Designing a Minibinder for Plastocyanin

The target is plastocyanin from Dryopteris crassirhizoma.

Target sequence: AKVEVGDEVGNFKFYPDSITVSAGEAVEFTLVGETGHNIVFDIPAGAPGTVASELKAASMDENDLLSEDEPSFKAKVSTPGTYTFYCTPHKSANMKGTLTVK

Starting binder sequence: QPYLPGFKSPRAAAAYILYLFKIGEPRSMRLLRLFVDSARSQRDYEEIARAFREAAEEMGLMDEYKIISRQARKRWARIQRR

Predicted complex (target, then binder):
């Protein structure tokens, strides 16, 4: 699956912002435009440790950004469920998305 | 000494970049790259890093600083490999 992160006009959005994949199927996030963005998964309250570890591994460091030099990031989640993700600097502007793993 | 055209000091350049990043202006990342690219030595880079830290402390933008400093460090590492 592929997700564009941002756009050429500077909107704080993921395209698409709702993705469904099979367990372990990669999601490739690719930067569009000059605005720096990242991808970080929320960890649901009470998530099993294995799920929390998967989501952390599927996330960028909150202080990292995609950039011209490193424009893409692949995430994989194997445990079925519905998970939310966001861009750290633009979370307050509701730059968020949902990943459903079957 | 590192520089960005139109600024009198590294501190002034850093402040401008932090402000642009805070308001979501895309040019912030391009200007960051140009500023880091002006470093001709590790000493120049350390001056850039210090300028960002000092400007961020004065402006109350330490969250933005954490992100900007990481991007600057990554860019410097790429330059050193060339």
């Amino acid at each position: 699956a592929k997700v564009e992160v941002g756009d050429e006009v500077g909107n704080f959005k993921f395209y698409p912002d709702s993705i469904t994949v099979s367990a372990g199927e990669a999601v490739e996030f690719t930067l569009v435009g000059e605005t720096g963005h990242n991808i970080v998964f929320d960890i649901p309250a009470g998530a099993p440790g294995t799920v929390a570890s998967e989501l952390k591994a599927a996330s960028m460091d909150e202080n990292d950004l995609l950039s011209e030099d490193e424009p893409s990031f692949k995430a994989k989640v194997s445990t079925p469920g519905t998970y939310t993700f966001y861009c750290t600097p633009h979370k307050s502007a509701n730059m968020k998305g949902t990943l459903t793993v079957k | 000494q590192p520089y960005l055209p139109g600024f009198k000091s590294p501190r002034a350049a850093a402040a401008y970049i932090l402000y642009l990043f805070k308001i979501g202006e895309p040019r912030s990342m391009r200007l960051l790259r140009l500023f880091v690219d002006s470093a001709r030595s590790q000493r120049d880079y350390e001056e850039i890093a210090r300028a960002f830290r000092e400007a961020a402390e004065e402006m109350g933008l330490m969250d933005e600083y954490k992100i900007i400093s990481r991007q600057a460090r990554k860019r410097w590492a790429r330059i050193q490999r060339r």

All structures and binding outcomes described here are computer predictions, not laboratory measurements.

The first variant changes the binder's arginine 73 to glutamate, and the mutation is predicted to be tolerated. This position in helix 4 makes no lasting contact with the target as either residue, which probably explains why even a reversal of charge has so little effect. The starting design remains the parent sequence, the best so far and the basis for new variants.

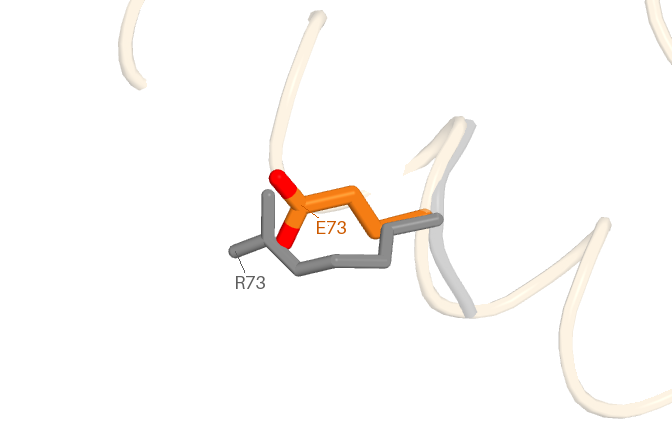
Arginine 73 to glutamate, with the old side chain in gray and the new one in orange; target residues are blue in close-ups, but none is near enough to appear here. Throughout, dashed lines are the polar contacts of just the one model drawn; only those that persist from model to model count as bonds in the text.

Changing methionine 29 to isoleucine and lysine 66 to arginine leaves predicted binding about the same. Before and after, residue 29 in helix 2 only grazes the target's Glu34, Gly36 and Leu65, and residue 66 in helix 4 just reaches its Asn63. Both mutations preserve the general chemistry of a marginal contact, and neither is kept.

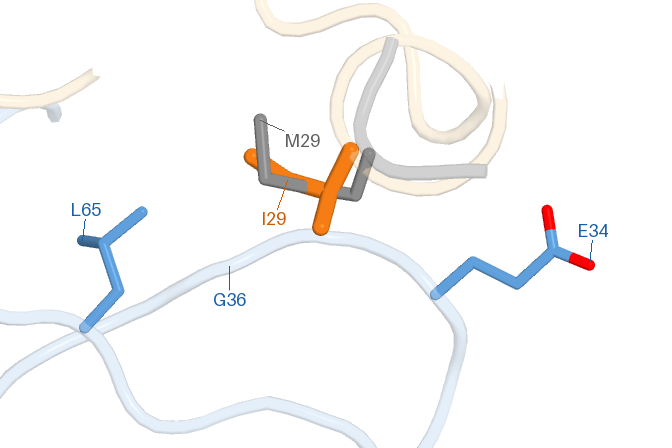
Methionine 29 to isoleucine, beside the target's Glu34, Gly36 and Leu65.

A variant combining arginine 30 to valine with arginine 78 to lysine is predicted to bind worse. In the parent sequence, Arg30 in helix 2 forms a salt bridge with the target's Glu34. Arg78 in helix 4 pairs with the target's Asp69 and Glu70, and also lies against Asp69 and hydrogen bonds to its backbone. The variant cannot be placed reliably on the target, so its contacts are unknown. Valine cannot form a salt bridge, and lysine offers fewer hydrogen bonding options than arginine, so either mutation could be responsible.

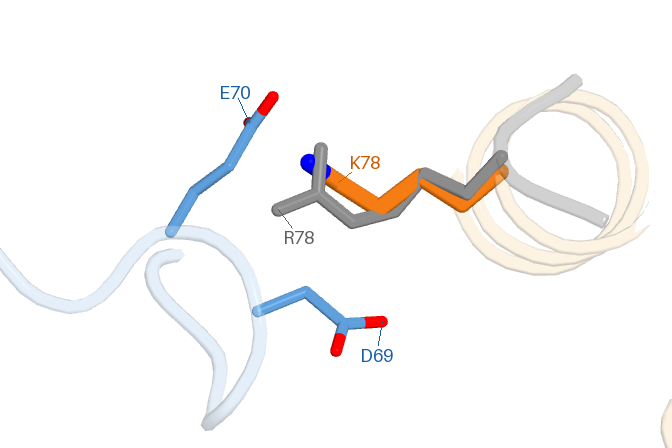
Arginine 78 to lysine, with the target's Asp69 and Glu70.

On its own, lysine 74 to arginine is predicted to be damaging. Lys74 in helix 4 forms salt bridges with the target's Asp64 and Glu70, whereas the arginine variant has no dependable bound structure. Since the positive charge is retained, shape may matter here: the broad guanidinium group of arginine may not fit where the compact amino group of lysine does.

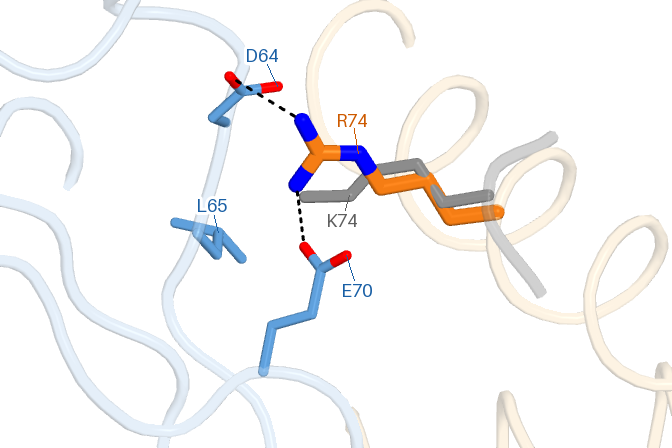
Lysine 74 to arginine, near the target's Asp64, Leu65 and Glu70.

Mutating lysine 74 to glutamate together with arginine 75 to asparagine is also predicted to be damaging, and the binding mode becomes uncertain. Glutamate would bring a negative charge to the target's Asp64 and Glu70, while neutral asparagine cannot replace the salt bridge from Arg75 to the target's Asp69. Repulsion and lost attraction are both plausible causes. The parent sequence keeps both basic residues.

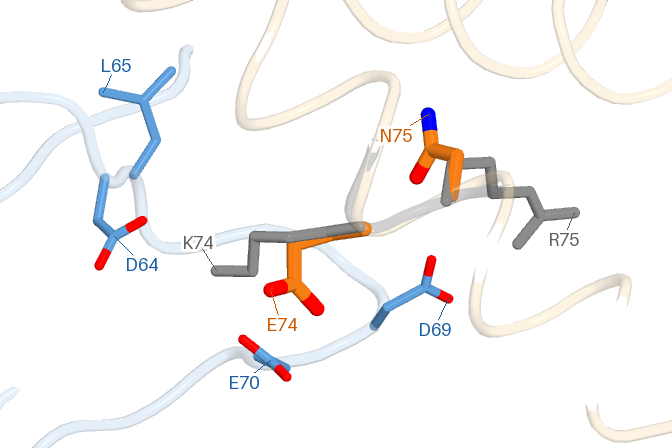
Lysine 74 to glutamate and arginine 75 to asparagine, overlaid on the parent's bound position near the target's Asp64, Leu65, Asp69 and Glu70.

Arginine 70 to lysine is predicted to be tolerated. Like the arginine, the lysine in helix 4 forms salt bridges with the target's Asp61 and Asp64 and rests against Asn63 and Asp64. A hydrogen bond from the binder's Gln71 to the backbone of the target's Leu65 disappears, without evident cost. The two long, basic side chains seem interchangeable here, and the parent sequence is unchanged.

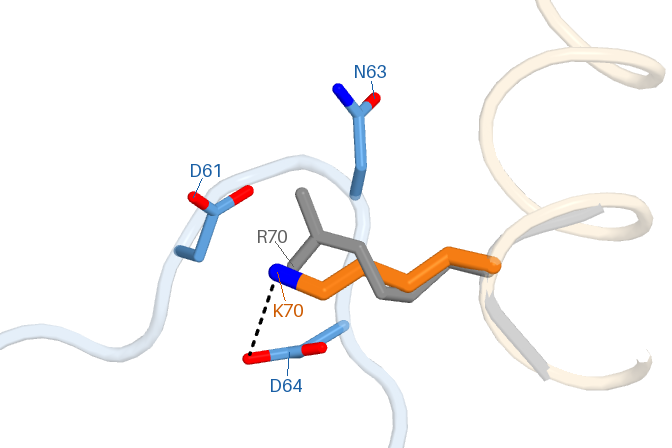
Arginine 70 to lysine, facing the target's Asp61, Asn63 and Asp64.

With methionine 29 changed to histidine, the binder is predicted to bind worse, and no reliable complex emerges. The faint contacts of Met29 with the target's Glu34, Gly36 and Leu65 do not account for this by themselves. Because isoleucine was accepted in an earlier variant, one inference is that the position suits a nonpolar side chain better than a rigid, polar ring.

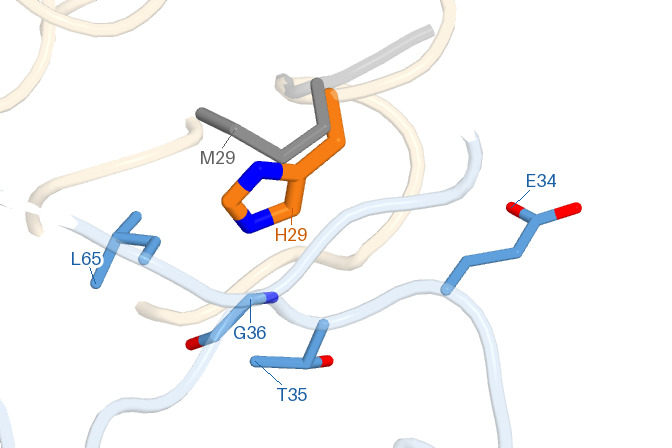
Methionine 29 to histidine, near the target's Glu34, Thr35, Gly36 and Leu65.

The pair of isoleucine 67 to leucine and glutamine 71 to glutamate is predicted to be damaging. Both sites lie in helix 4, where Ile67 nestles against the target's Asn63, Leu65 and Pro89, and Gln71 touches Leu65 and hydrogen bonds to its backbone. The variant's own contacts cannot be assigned. Leucine branches differently from isoleucine, and glutamate adds negative charge beside an acidic loop, but these possible effects cannot be separated.

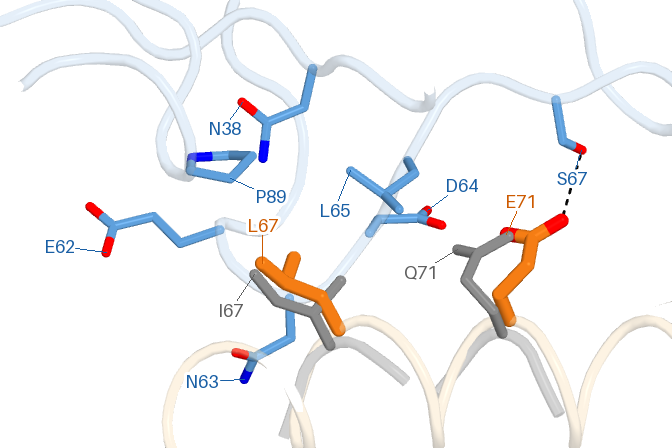
Isoleucine 67 to leucine and glutamine 71 to glutamate, with target residues including Asn63, Asp64, Leu65 and Pro89.

Replacing the binder's leucine 61 with alanine has no appreciable effect on predicted binding. This loop residue has no persistent contact with the target in either form, so shortening it appears to take nothing from the interface. The mutation is not retained.

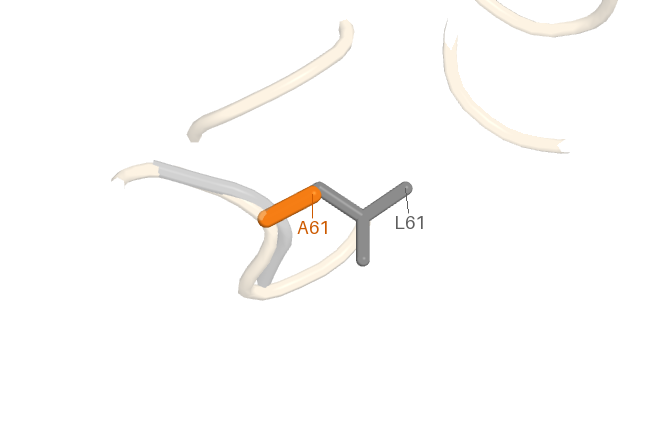
Leucine 61 to alanine, with no target residue close enough to be shown.

The single mutation of isoleucine 67 to valine gives a variant that is predicted to bind worse. It also lacks a well-defined position on the target. Valine keeps the branching and hydrophobicity of isoleucine but is one carbon smaller, which suggests that the full side chain is needed to fill the space among the target's Asn63, Leu65 and Pro89.

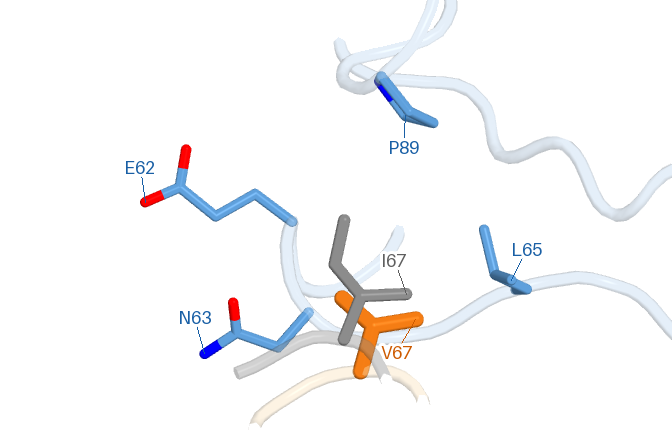
Isoleucine 67 to valine, beside the target's Glu62, Asn63, Leu65 and Pro89.

Arginine 27 to isoleucine, combined with lysine 66 to valine, is predicted to be damaging and leaves the bound structure in doubt. Arg27 in helix 2 only brushes the target's Glu34, as Lys66 does its Asn63, so direct contacts explain little. The variant loses positive charge near an acidic surface and gains beta-branched residues, which are less favorable in helices. Either effect might contribute, and the parent sequence stands.

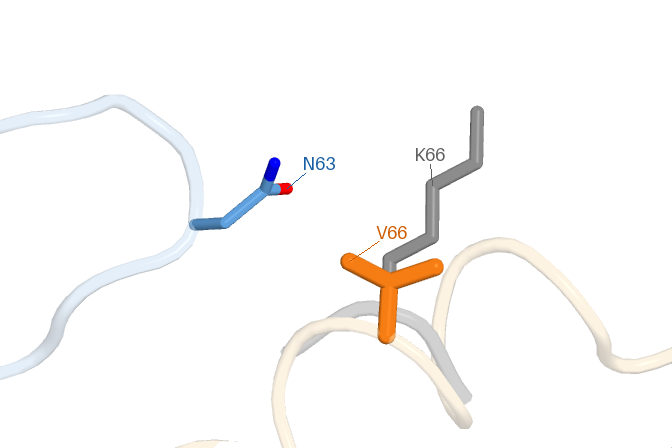
Lysine 66 to valine, next to the target's Asn63.

Arginine 70 to phenylalanine is predicted to be advantageous. The salt bridges to the target's Asp61 and Asp64 are lost, and the aromatic ring instead lies across Asp61, Asn63 and Asp64. Exposed salt bridges often contribute little because water competes for both charges, and a broad, flat ring may gain more by covering this stretch of loop. This variant becomes the parent sequence.

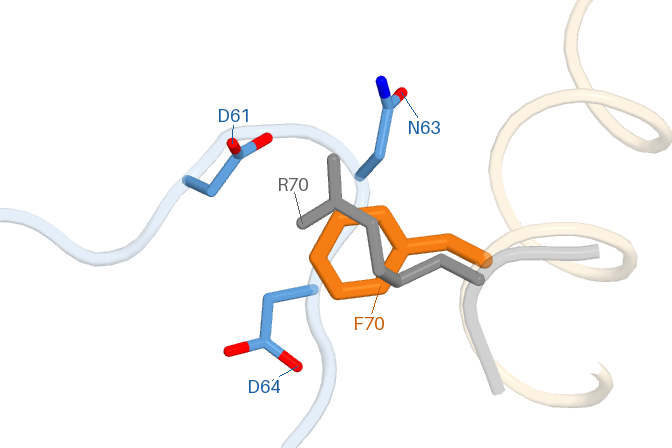
Arginine 70 to phenylalanine, against the target's Asp61, Asn63 and Asp64.

When isoleucine 67 is changed to glutamine and phenylalanine 70 to asparagine, the variant is predicted to bind far worse. No trustworthy complex is obtained. Polar amides replace both the isoleucine that meets the target's Asn63, Leu65 and Pro89 and the ring that covers Asp61, Asn63 and Asp64. Loss of nonpolar packing is a likely cause, although the share of each mutation is unknown.

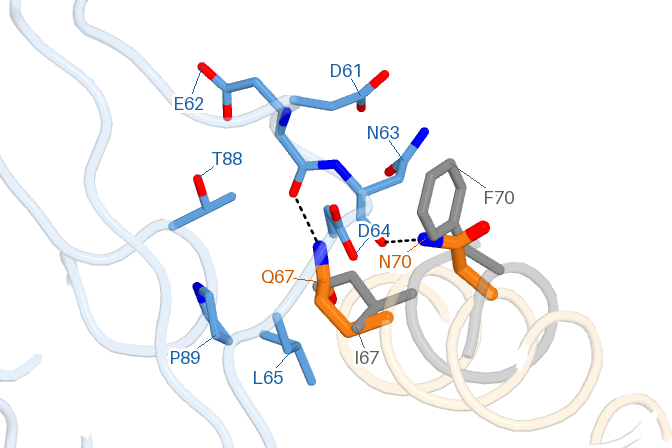
Isoleucine 67 to glutamine and phenylalanine 70 to asparagine, with target residues including Asp61, Asn63, Asp64, Leu65 and Pro89.

Phenylalanine 70 to valine, paired with arginine 75 to asparagine, is predicted to be damaging, again without a settled binding mode. Valine is hydrophobic but probably too short to span the target's Asp61, Asn63 and Asp64, and asparagine gives up the salt bridge to Asp69. Asn75 has now appeared in two unfavorable variants, but each time alongside another mutation. The parent sequence retains Phe70 and Arg75.

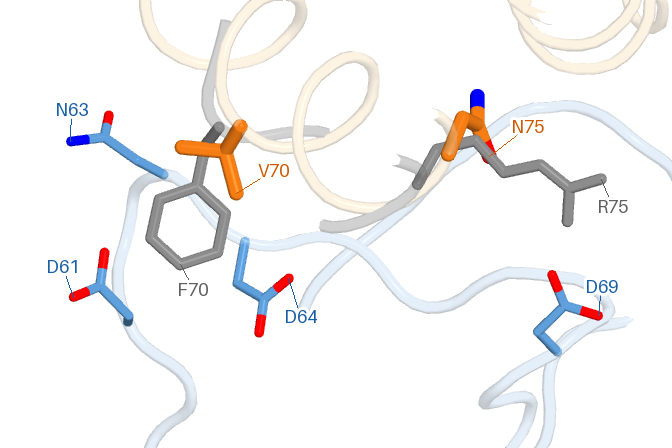
Phenylalanine 70 to valine and arginine 75 to asparagine, near the target's Asp61, Asn63, Asp64 and Asp69.

Glutamine 71 to methionine yields a variant that is predicted to bind far better. In the current parent sequence, Gln71 touches the target's Leu65 but no longer shows its original backbone hydrogen bond. Methionine packs against both Asp64 and Leu65, and the binder's Met29 now also closes onto Leu65. Exchanging a polar amide for a flexible, nonpolar side chain seems to complete a hydrophobic cluster around this leucine. Met71 joins Phe70 in the parent sequence.

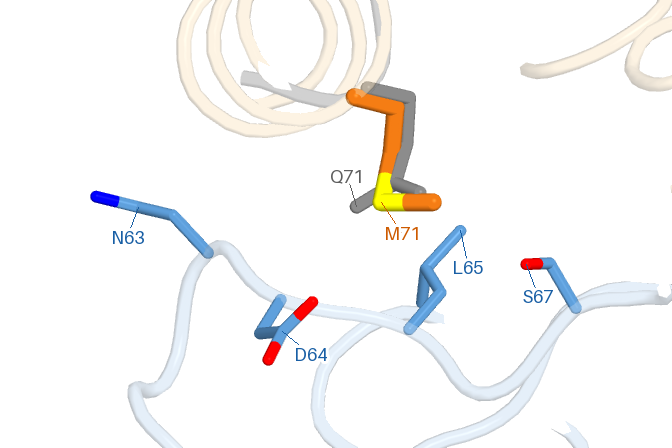
Glutamine 71 to methionine, with the target's Asn63, Asp64, Leu65 and Ser67.

Together, proline 2 to histidine and lysine 66 to methionine are predicted to be advantageous. Residue 2, in a loop at the amino terminus, has no regular contact with the target before or after, and Met66 touches the target's Asn63 as lightly as lysine did. The contacts do not explain the gain, and neither mutation can be credited alone. Both are carried into the parent sequence.

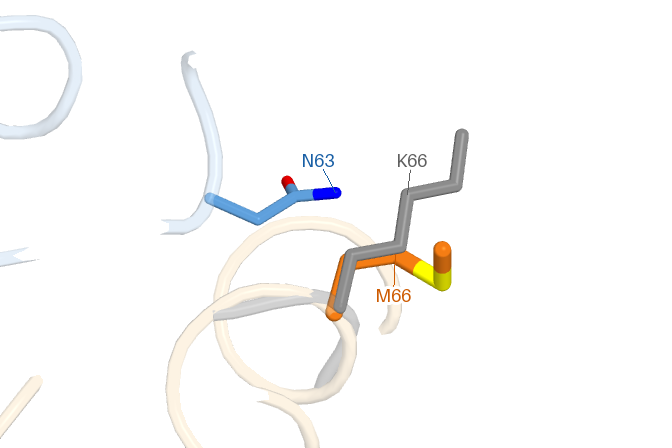
Lysine 66 to methionine, next to the target's Asn63.

For isoleucine 67 to tyrosine, the mutation is predicted to be severely damaging, and the binder can no longer be positioned with confidence. The large phenolic ring probably cannot fit among the target's Asn63, Leu65 and Pro89. As the smaller valine is also unfavorable, the site appears to demand a close match in size and shape.

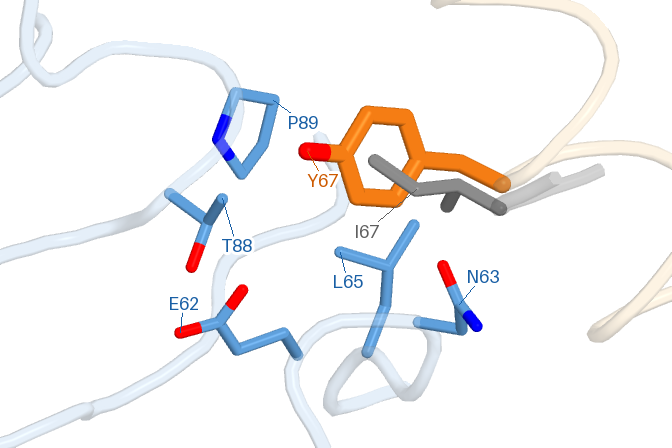
Isoleucine 67 to tyrosine, with target residues including Asn63, Leu65, Thr88 and Pro89.

The best design overall therefore carries proline 2 to histidine, lysine 66 to methionine, arginine 70 to phenylalanine and glutamine 71 to methionine. It is predicted to bind far better than the starting design, and its interface is modelled with confidence.

Final binder sequence: QHYLPGFKSPRAAAAYILYLFKIGEPRSMRLLRLFVDSARSQRDYEEIARAFREAAEEMGLMDEYMIISFMARKRWARIQRR

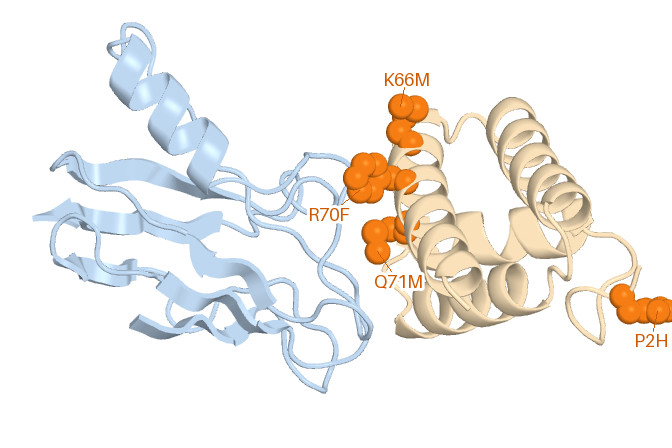
The whole final complex, with the target in pale blue, the binder in pale orange and the side chains that differ from the start as orange spheres.

Against this plastocyanin, the predictions favor a nonpolar center that grips the loops bearing the target's Leu65 and Pro89. The binder's Phe21 and Ile67 contact both residues, while Met29 and Met71 help enclose Leu65. Position 67 does best with isoleucine, position 71 with methionine, and position 29 with a nonpolar chain. At position 70, an aromatic ring over the target's Asp61, Asn63 and Asp64 is preferred to a positive charge, even though that surface is acidic.

Around this center, the favored design meets the target's carboxylates with basic residues. The binder's Lys74 pairs with Asp64 and Glu70, Arg75 and Arg78 with Asp69, Arg33 with Glu68 and Asp69, and Arg30 with Glu34, which Pro26 also touches. Of these, only Lys74 is tested alone, and there lysine is preferred even to arginine. The predictions argue against a smaller or bulkier residue at position 67 and against histidine at position 29. Less directly, since the evidence comes from paired mutations, they discourage short or neutral polar side chains at position 70, acidic residues at positions 71 and 74, and removal of the surrounding positive charges.